# Shaping a minibinder against SufBD

The target was a SufBD protein from Eubacteriales, and the sequence used may represent just one domain of it.

Target sequence: MEDLDQLVANLTAPVNKVGCGAMRELEAIAQTSDQVYPYFDHFLALLDHPNSLVRNRALTLAAQNARWDGEGKLDRDLDRYLAHINDEKPITARQCIQNLSHILAAKPHLAPKIREALEGADFTRYPDSMAPLLQRDAIKILKQIDAISEIDRNEQ

Its site was mostly helical. Hydrophobic residues, including Leu53, Val54, Ile91, Met130 and Leu133, lay among basic ones such as Arg24, Arg57, Lys89, Arg94 and Arg136. Glu27 offered a negative charge, as did a loop running from Pro127 through Asp128 to Ser129. The binder was a 66-residue miniprotein that met this surface with its first helix, its third helix and an acidic tail.

Starting binder: DDPVEYAQELIEWMEFMGFRKSEIRAAKRLKKKLKKGKADKDDLAAMIDKAFEMLRKGEGLDDDDD

In silico complex, binder last:
């Protein structure tokens, strides 16, 4: 049995190799089991962390565990999650947007709110080197949402 | 606004995510070129996009770095 408390604590470890190892192990566990899901509220709390790279890990682990979130914790805090579409750090914002693919796969009922957040985002706040990348990421997610709607119509 | 600042953000993210040292060195070389005016914002955008693609594909990560 993995020491999950230690892996989660290691997400903020000062030695980056330890944090990277912990992140990879937690991601692998989330692919096949709900064993990491008890830490979901901890990941949601880390979304407010001052270090954008810790927020990046938290955003990713929350999205990967959305498939196990039968209690609707992500649904409850979705506005807090989606705020990071506009994260002050553009690389973290990109990760948030790309993670929405996992959330949509697990919780397609969240698509209307995700669409609203993406359509309301103002990527011109980011420099010219970054803004087109975020816009492209957003368009990709919006196309995924459109494809879900087409499948639903065809199955009626 | 300052591509050197965002190149530094890329380097820090790549280190945090555990990219291979060779990939991180390429980003550091780009930062130096940006400081000298020998690269531009389009070169930065291309490297950031490549790094995200590598991460999504599971490529370029440090599994057995020397």
């Amino acid at each position: 049995m993995e020491d999950l408390d230690q892996l989660v604590a290691n997400l903020t470890a000062p030695v980056n190799k330890v944090g990277c190892g912990a992140m990879r192990e937690l991601e692998a566990i989330a692919q096949t089991s709900d064993q990491v899901y008890p830490y979901f509220d901890h990941f949601l709390a880390l979304l407010d962390h001052p270090n954008s790279l810790v927020r990046n890990r938290a955003l990713t682990l929350a999205a990967q565990n959305a498939r196990w979130d039968g209690e609707g914790k992500l649904d409850r805090d979705l506005d807090r999650y989606l705020a990071h579409i506009n994260d002050e750090k553009p690389i973290t914002a990109r990760q948030c947007i790309q993670n929405l693919s996992h959330i949509l796969a697990a919780k397609p009922h969240l698509a209307p709110k995700i669409r609203e957040a993406l359509e309301g985002a103002d990527f011109t706040r980011y420099p010219d080197s970054m803004a087109p990348l975020l816009q492209r990421d957003a368009i990709k997610i919006l196309k995924q949402i459109d494809a879900i709607s087409e499948i639903d119509r065809n199955e009626q | 606004d300052d591509p050197v600042e965002y190149a530094q953000e890329l380097i820090e993210w790549m280190e945090f995510m555990g990219f291979r040292k060779s990939e991180i060195r390429a980003a550091k070389r780009l930062k130096k070129k940006l400081k000298k005016g020998k690269a531009d914002k389009d070169d930065l955008a291309a490297m950031i996009d490549k790094a995200f693609e590598m991460l999504r594909k599971g490529e370029g990560l440090d599994d057995d770095d020397d």

Every structure and every effect on binding described here was computed, not measured. A script chose each edit and applied it to the best design so far, which we will call the incumbent.

## Around the target's Pro127 loop

We begin with serine in place of Ala45, on the binder's third helix. Predicted binding was greatly improved. Alanine had only grazed the target's Ser129 and Leu133, whereas serine made a hydrogen bond to the backbone of Ser129, and the binder's Leu44 settled against that same residue. Loops often leave backbone groups free, and a small hydroxyl could probably reach one without crowding it. This design became the incumbent.

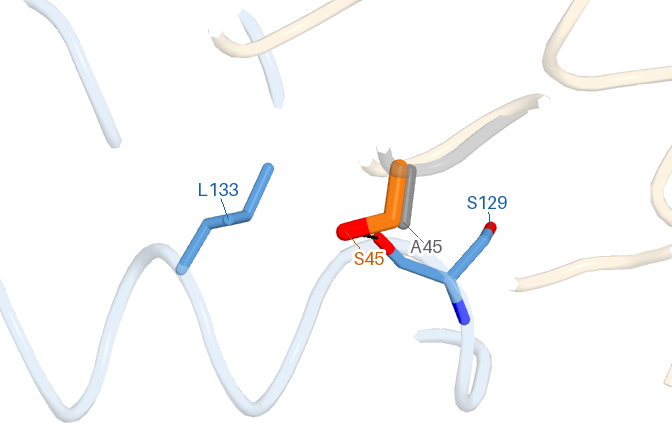
Serine in place of the binder's Ala45, near the target's Ser129 and Leu133, with the old side chain gray, the new one orange and target residues blue. Here and below, any dashes link polar atoms that lie close in one sampled model; the discussion ignores those that don't recur across predictions.

Tyrosine in place of Asp1, at the binder's amino terminus, was predicted to weaken binding sharply. Aspartate had rested against the target's Pro127 and Asp128, hydrogen bonding to the latter's backbone despite their matching charges. Tyrosine kept only Pro127. The binder's Lys41 gained a salt bridge to Asp128, but a bulky ring seemed a poor substitute for the small acid. The incumbent stayed.

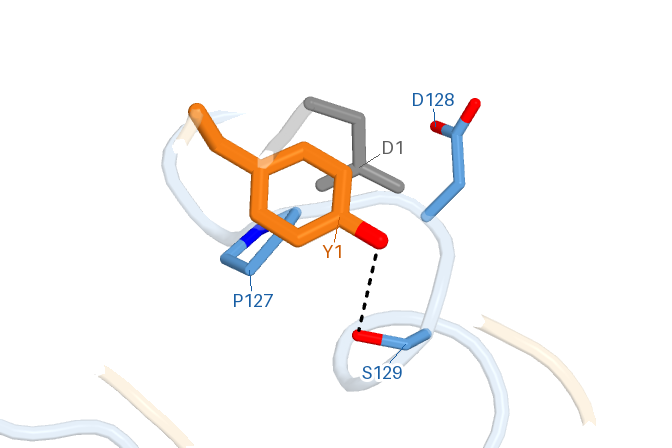
Tyrosine in place of the binder's Asp1, with the target's Pro127, Asp128 and Ser129.

Arginine in place of Tyr6, on the first helix, was predicted to be very damaging. Tyrosine had lain against the target's Pro90 and Pro127, and arginine retained only Pro127. Elsewhere, the binder's Glu9 lost touch with the target's Lys89, and its Arg56 came near the similarly charged Lys140 of the target. Positive charge may have been unwelcome so close to Lys89, and the edit was dropped.

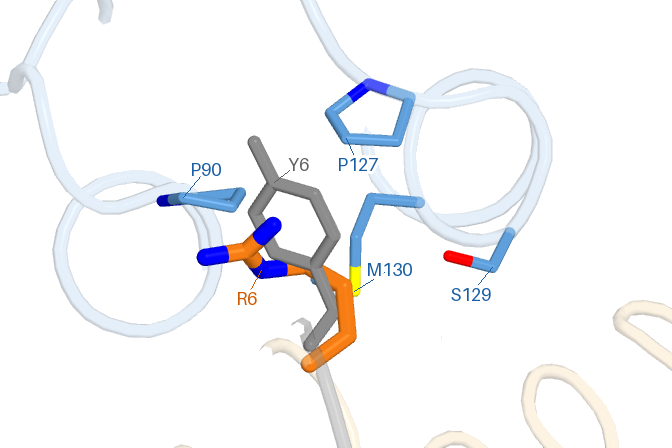
Arginine in place of the binder's Tyr6, with the target's Pro90, Pro127, Ser129 and Met130.

## Along the binder's first helix

With arginine in place of Met17, predicted binding improved by a large margin. Methionine had made only glancing contact with the target's Cys20 and Arg24. Arginine lay along the target's Met23 and formed a salt bridge with Glu27, a good use for a long hydrocarbon stem with a charged tip. That pairing apparently outweighed the loss of a backbone hydrogen bond between the binder's Glu15 and the target's Asn16. Arg17 joined Ser45 in the incumbent.

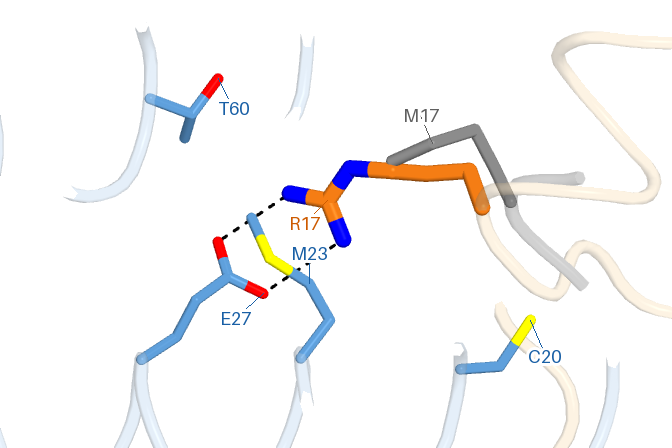
Arginine in place of the binder's Met17, with the target's Cys20, Met23, Glu27 and Thr60.

Glutamate in place of Tyr6 was predicted to strengthen binding. Like arginine, it kept the target's Pro127 and gave up Pro90, so losing Pro90 could hardly explain the earlier result alone. Glutamate also made a hydrogen bond to the target's Ser129, while the binder's Lys41 formed a salt bridge with Asp128. The position seemed to prefer an acidic hydrogen bond acceptor, and Glu6 was carried forward.

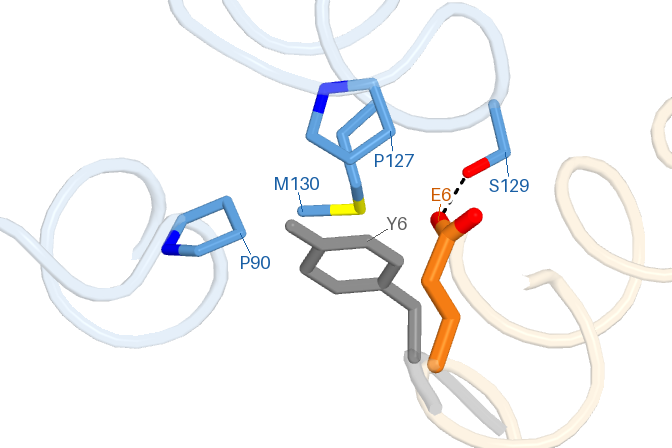
Glutamate in place of the binder's Tyr6, with the target's Pro90, Pro127, Ser129 and Met130.

Alanine in place of Phe16 reduced predicted binding steeply. The ring had nestled against the target's Leu53, Val54 and Arg57, while alanine reached only Leu53. The backbone hydrogen bond to Arg57 survived, which pointed to lost side-chain packing as the cost. Phe16 was retained.

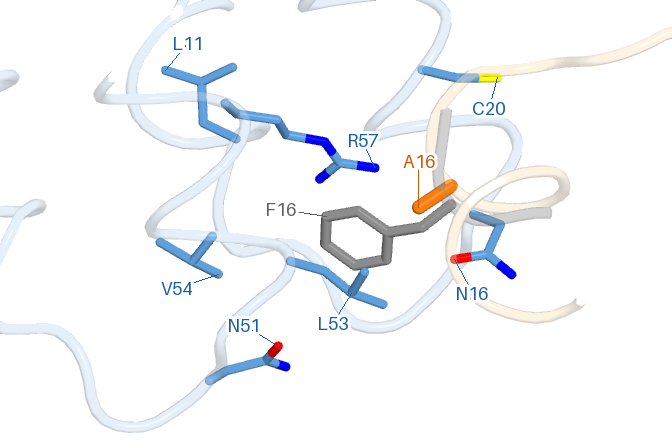
Alanine in place of the binder's Phe16, with target residues including Leu53, Val54 and Arg57.

Tryptophan in place of Leu10 was predicted to be highly damaging. Leucine had sat against the target's Ile91, but the new design could not be placed reliably, so its contacts were uncertain. The large indole may simply not have fitted. The incumbent was kept.

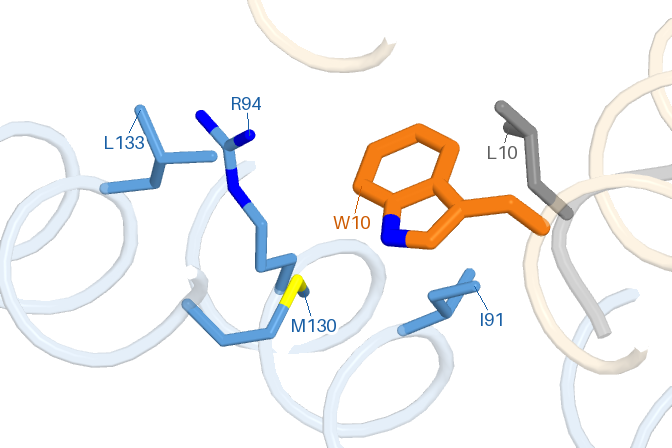
Tryptophan in place of the binder's Leu10, with the target's Ile91, Arg94, Met130 and Leu133.

For methionine in place of Phe16, predicted binding was reduced, though less severely than with alanine. Methionine preserved the contacts with the target's Leu53 and Arg57, including the backbone hydrogen bond, but missed Val54. The binder's Glu15 also regained its bond to the target's Asn16. A flexible hydrophobic chain seemed to replace only part of the ring's broad surface, and the edit was set aside.

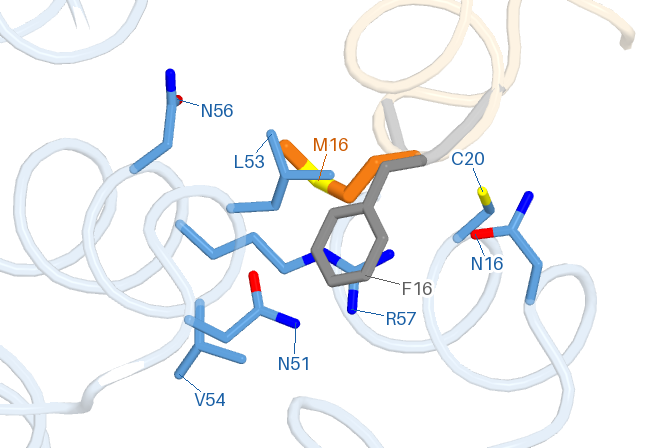
Methionine in place of the binder's Phe16, with target residues including Leu53, Val54 and Arg57.

Methionine in place of Leu10 was predicted to be tolerated, with no clear gain. It only brushed the target's Ile91, where leucine had made firmer contact. Together with the tryptophan result, this suggested that avoiding excess bulk mattered more here than a snug fit. Leu10 remained.

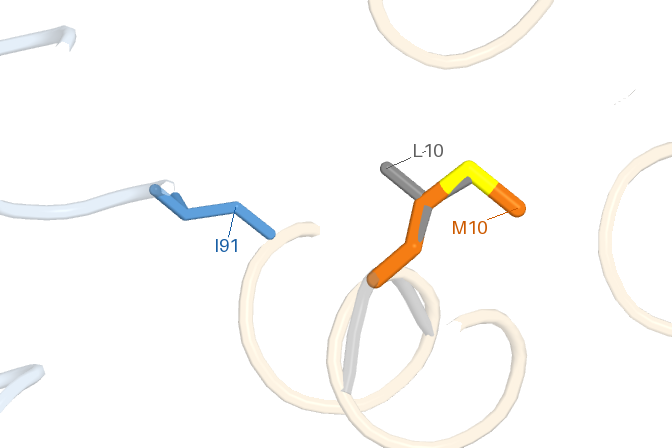
Methionine in place of the binder's Leu10, beside the target's Ile91.

## The binder's acidic tail

Glycine in place of Asp64 left predicted binding essentially unchanged. Aspartate had been in faint contact with the target's Lys17, and glycine was in equally faint contact with Arg24. The acid had apparently contributed little, and the incumbent stood.

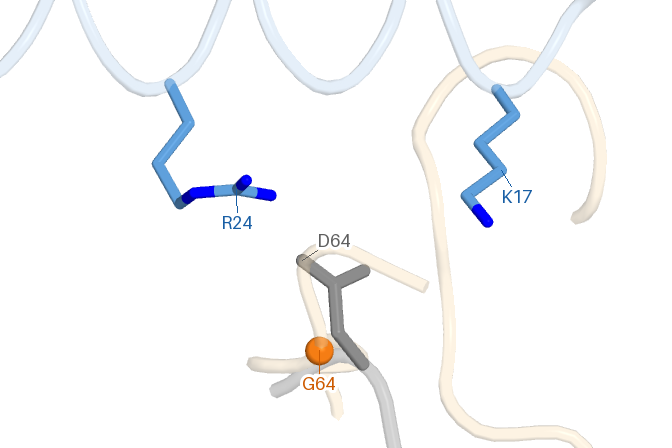
Glycine in place of the binder's Asp64, with the target's Lys17 and Arg24.

Asparagine in place of Asp62 was predicted to be about neutral. Both residues made a hydrogen bond to the target's Arg24 through their backbone, which probably explained why the side-chain charge was dispensable. The binder's Lys41 lost its packing against the target's Asp128, at no evident cost. The edit was not adopted.

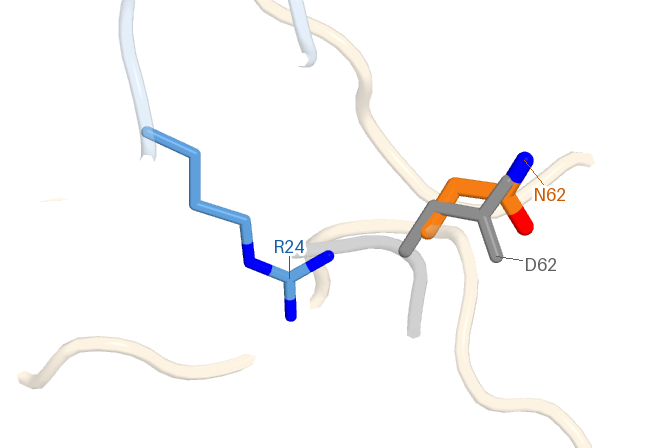
Asparagine in place of the binder's Asp62, beside the target's Arg24.

With asparagine in place of Asp66, the binder's last residue, predicted binding stayed much the same. Neither side chain had a lasting contact with the target, so there was little to gain or lose. The incumbent kept its aspartate.

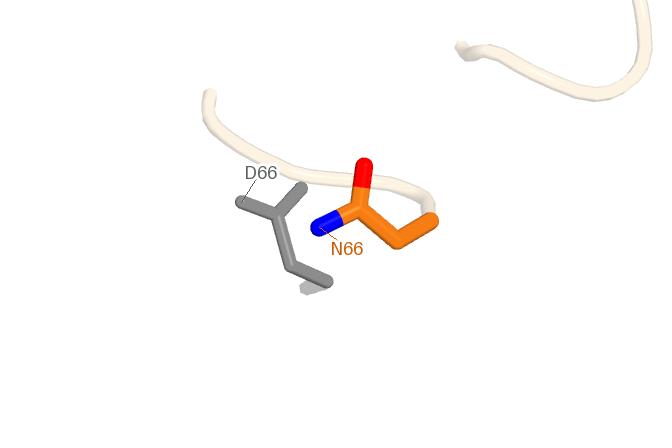
Asparagine in place of the binder's Asp66, with the old binder overlaid on the new pose and no target residue near enough to draw.

## Across the binder's first and third helices

Arginine in place of Lys41, on the third helix, was predicted to make little difference. Lysine had leaned on the target's Asp128 and formed a salt bridge with it, while arginine merely skimmed Pro127, Asp128 and Ser129. That bridge therefore seemed inessential, at least while the positive charge remained. Lys41 stayed.

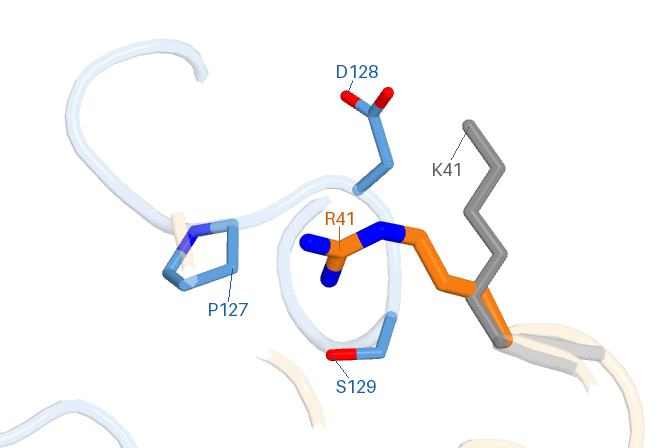
Arginine in place of the binder's Lys41, with the target's Pro127, Asp128 and Ser129.

Glutamate in place of Phe16 was predicted to weaken binding greatly. It formed a salt bridge with the target's Arg57 and touched Cys20 and Leu53, but like alanine and methionine it missed Val54. The binder's Trp13 also came away from Leu53, and its Asp62 lost the bond to Arg24. A charge pair apparently could not pay for putting a carboxylate on a hydrophobic patch. The incumbent held.

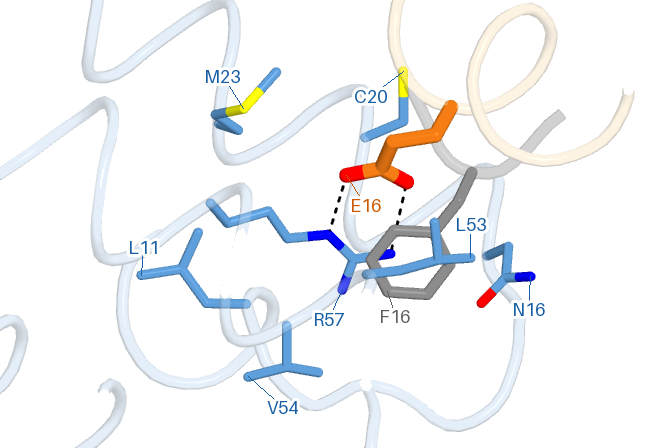
Glutamate in place of the binder's Phe16, with target residues including Cys20, Leu53, Val54 and Arg57.

Lysine in place of Glu9, on the first helix, brought a large reduction in predicted binding. In the incumbent, glutamate formed a salt bridge with the target's Lys89, and the edit put a positive charge beside that lysine. Turning attraction into repulsion was the likely cause, although the binder's Lys41 also lost its packing against Asp128. Glu9 was kept.

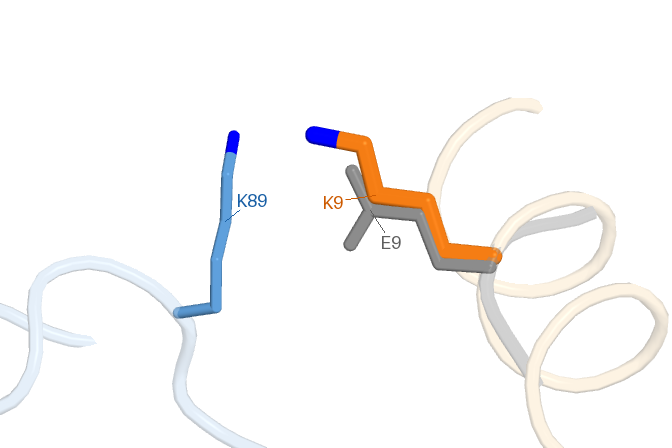
Lysine in place of the binder's Glu9, beside the target's Lys89.

Phenylalanine in place of Asp1, just ahead of the first helix, was predicted to be damaging. By this stage aspartate only grazed the target's Pro127. The ring lay against Pro127 and Met130, but the binder shifted. Its Glu6 left Pro127 and Ser129 for Lys89 and Pro90, and its Glu9 traded the Lys89 salt bridge for a hydrogen bond to the target's Ser52. As with tyrosine, a ring seemed ill suited to this terminus, here perhaps because it displaced useful contacts. The edit was discarded.

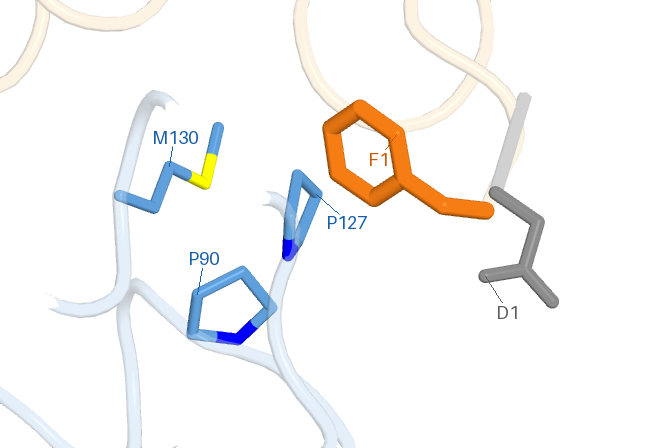
Phenylalanine in place of the binder's Asp1, with the old binder overlaid on the new pose and the target's Pro90, Pro127 and Met130 drawn.

Leucine in place of Phe52, on the third helix, was predicted to weaken binding markedly. Phenylalanine had spanned the target's Ile91, Arg94 and Gln95, and leucine no longer reached Ile91. Along the same helix, Leu44 and Ser45 lost their packing against the target's Ser129, and Ile48 lost Leu133. The ring probably helped seat the whole helix, and it stayed in the incumbent.

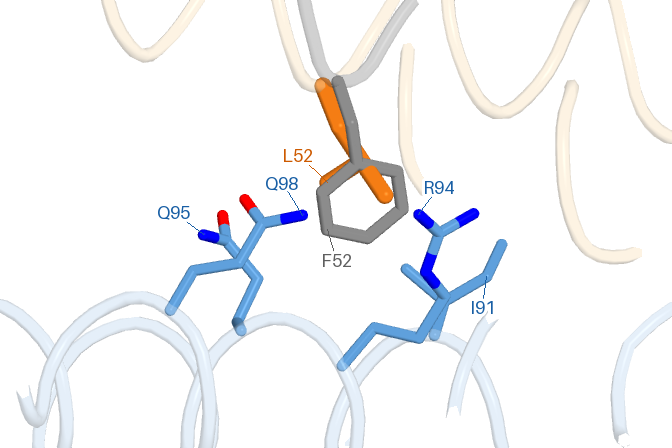
Leucine in place of the binder's Phe52, with the target's Ile91, Arg94, Gln95 and Gln98.

## What the target wants from a binder

The best design overall carried serine in place of Ala45, arginine in place of Met17 and glutamate in place of Tyr6. Its predicted binding was far better than that of the starting design, and its interface was modelled with confidence.

Final binder: DDPVEEAQELIEWMEFRGFRKSEIRAAKRLKKKLKKGKADKDDLSAMIDKAFEMLRKGEGLDDDDD

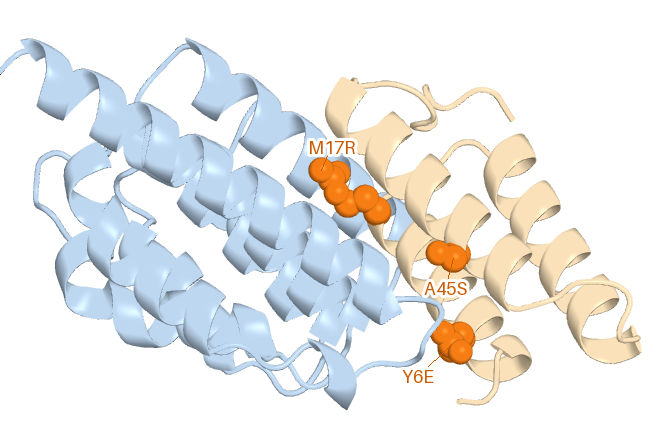
The whole final complex, with the target pale blue, the binder pale orange and the side chains that differ from the start as orange spheres.

The predictions favored aromatic anchors at binder positions 16 and 52, with one phenylalanine covering the target's Leu53, Val54 and Arg57, and the other covering Ile91, Arg94 and Gln95. Position 10, beside Ile91, accepted a medium-sized hydrophobic chain, either leucine or methionine. The binder's Trp13, Leu44 and Ile48 added hydrophobic contact, and its Asp49 paired with the target's Arg94 and Arg136, but none of these was tested by an edit.

Around that core, the predictions favored polar groups with specific partners: a small hydroxyl at binder position 45 and an acid at 6, both for the target's Ser129, a long basic chain at 17 for Met23 and Glu27, and an acid at 9 for Lys89. Lysine and arginine served about equally at 41, and individual tail charges at 62, 64 and 66 mattered little.

The predictions argued against positive charge at binder positions 6 and 9, aromatic rings at 1, tryptophan's bulk at 10, an acid at 16, and smaller side chains in place of either phenylalanine anchor.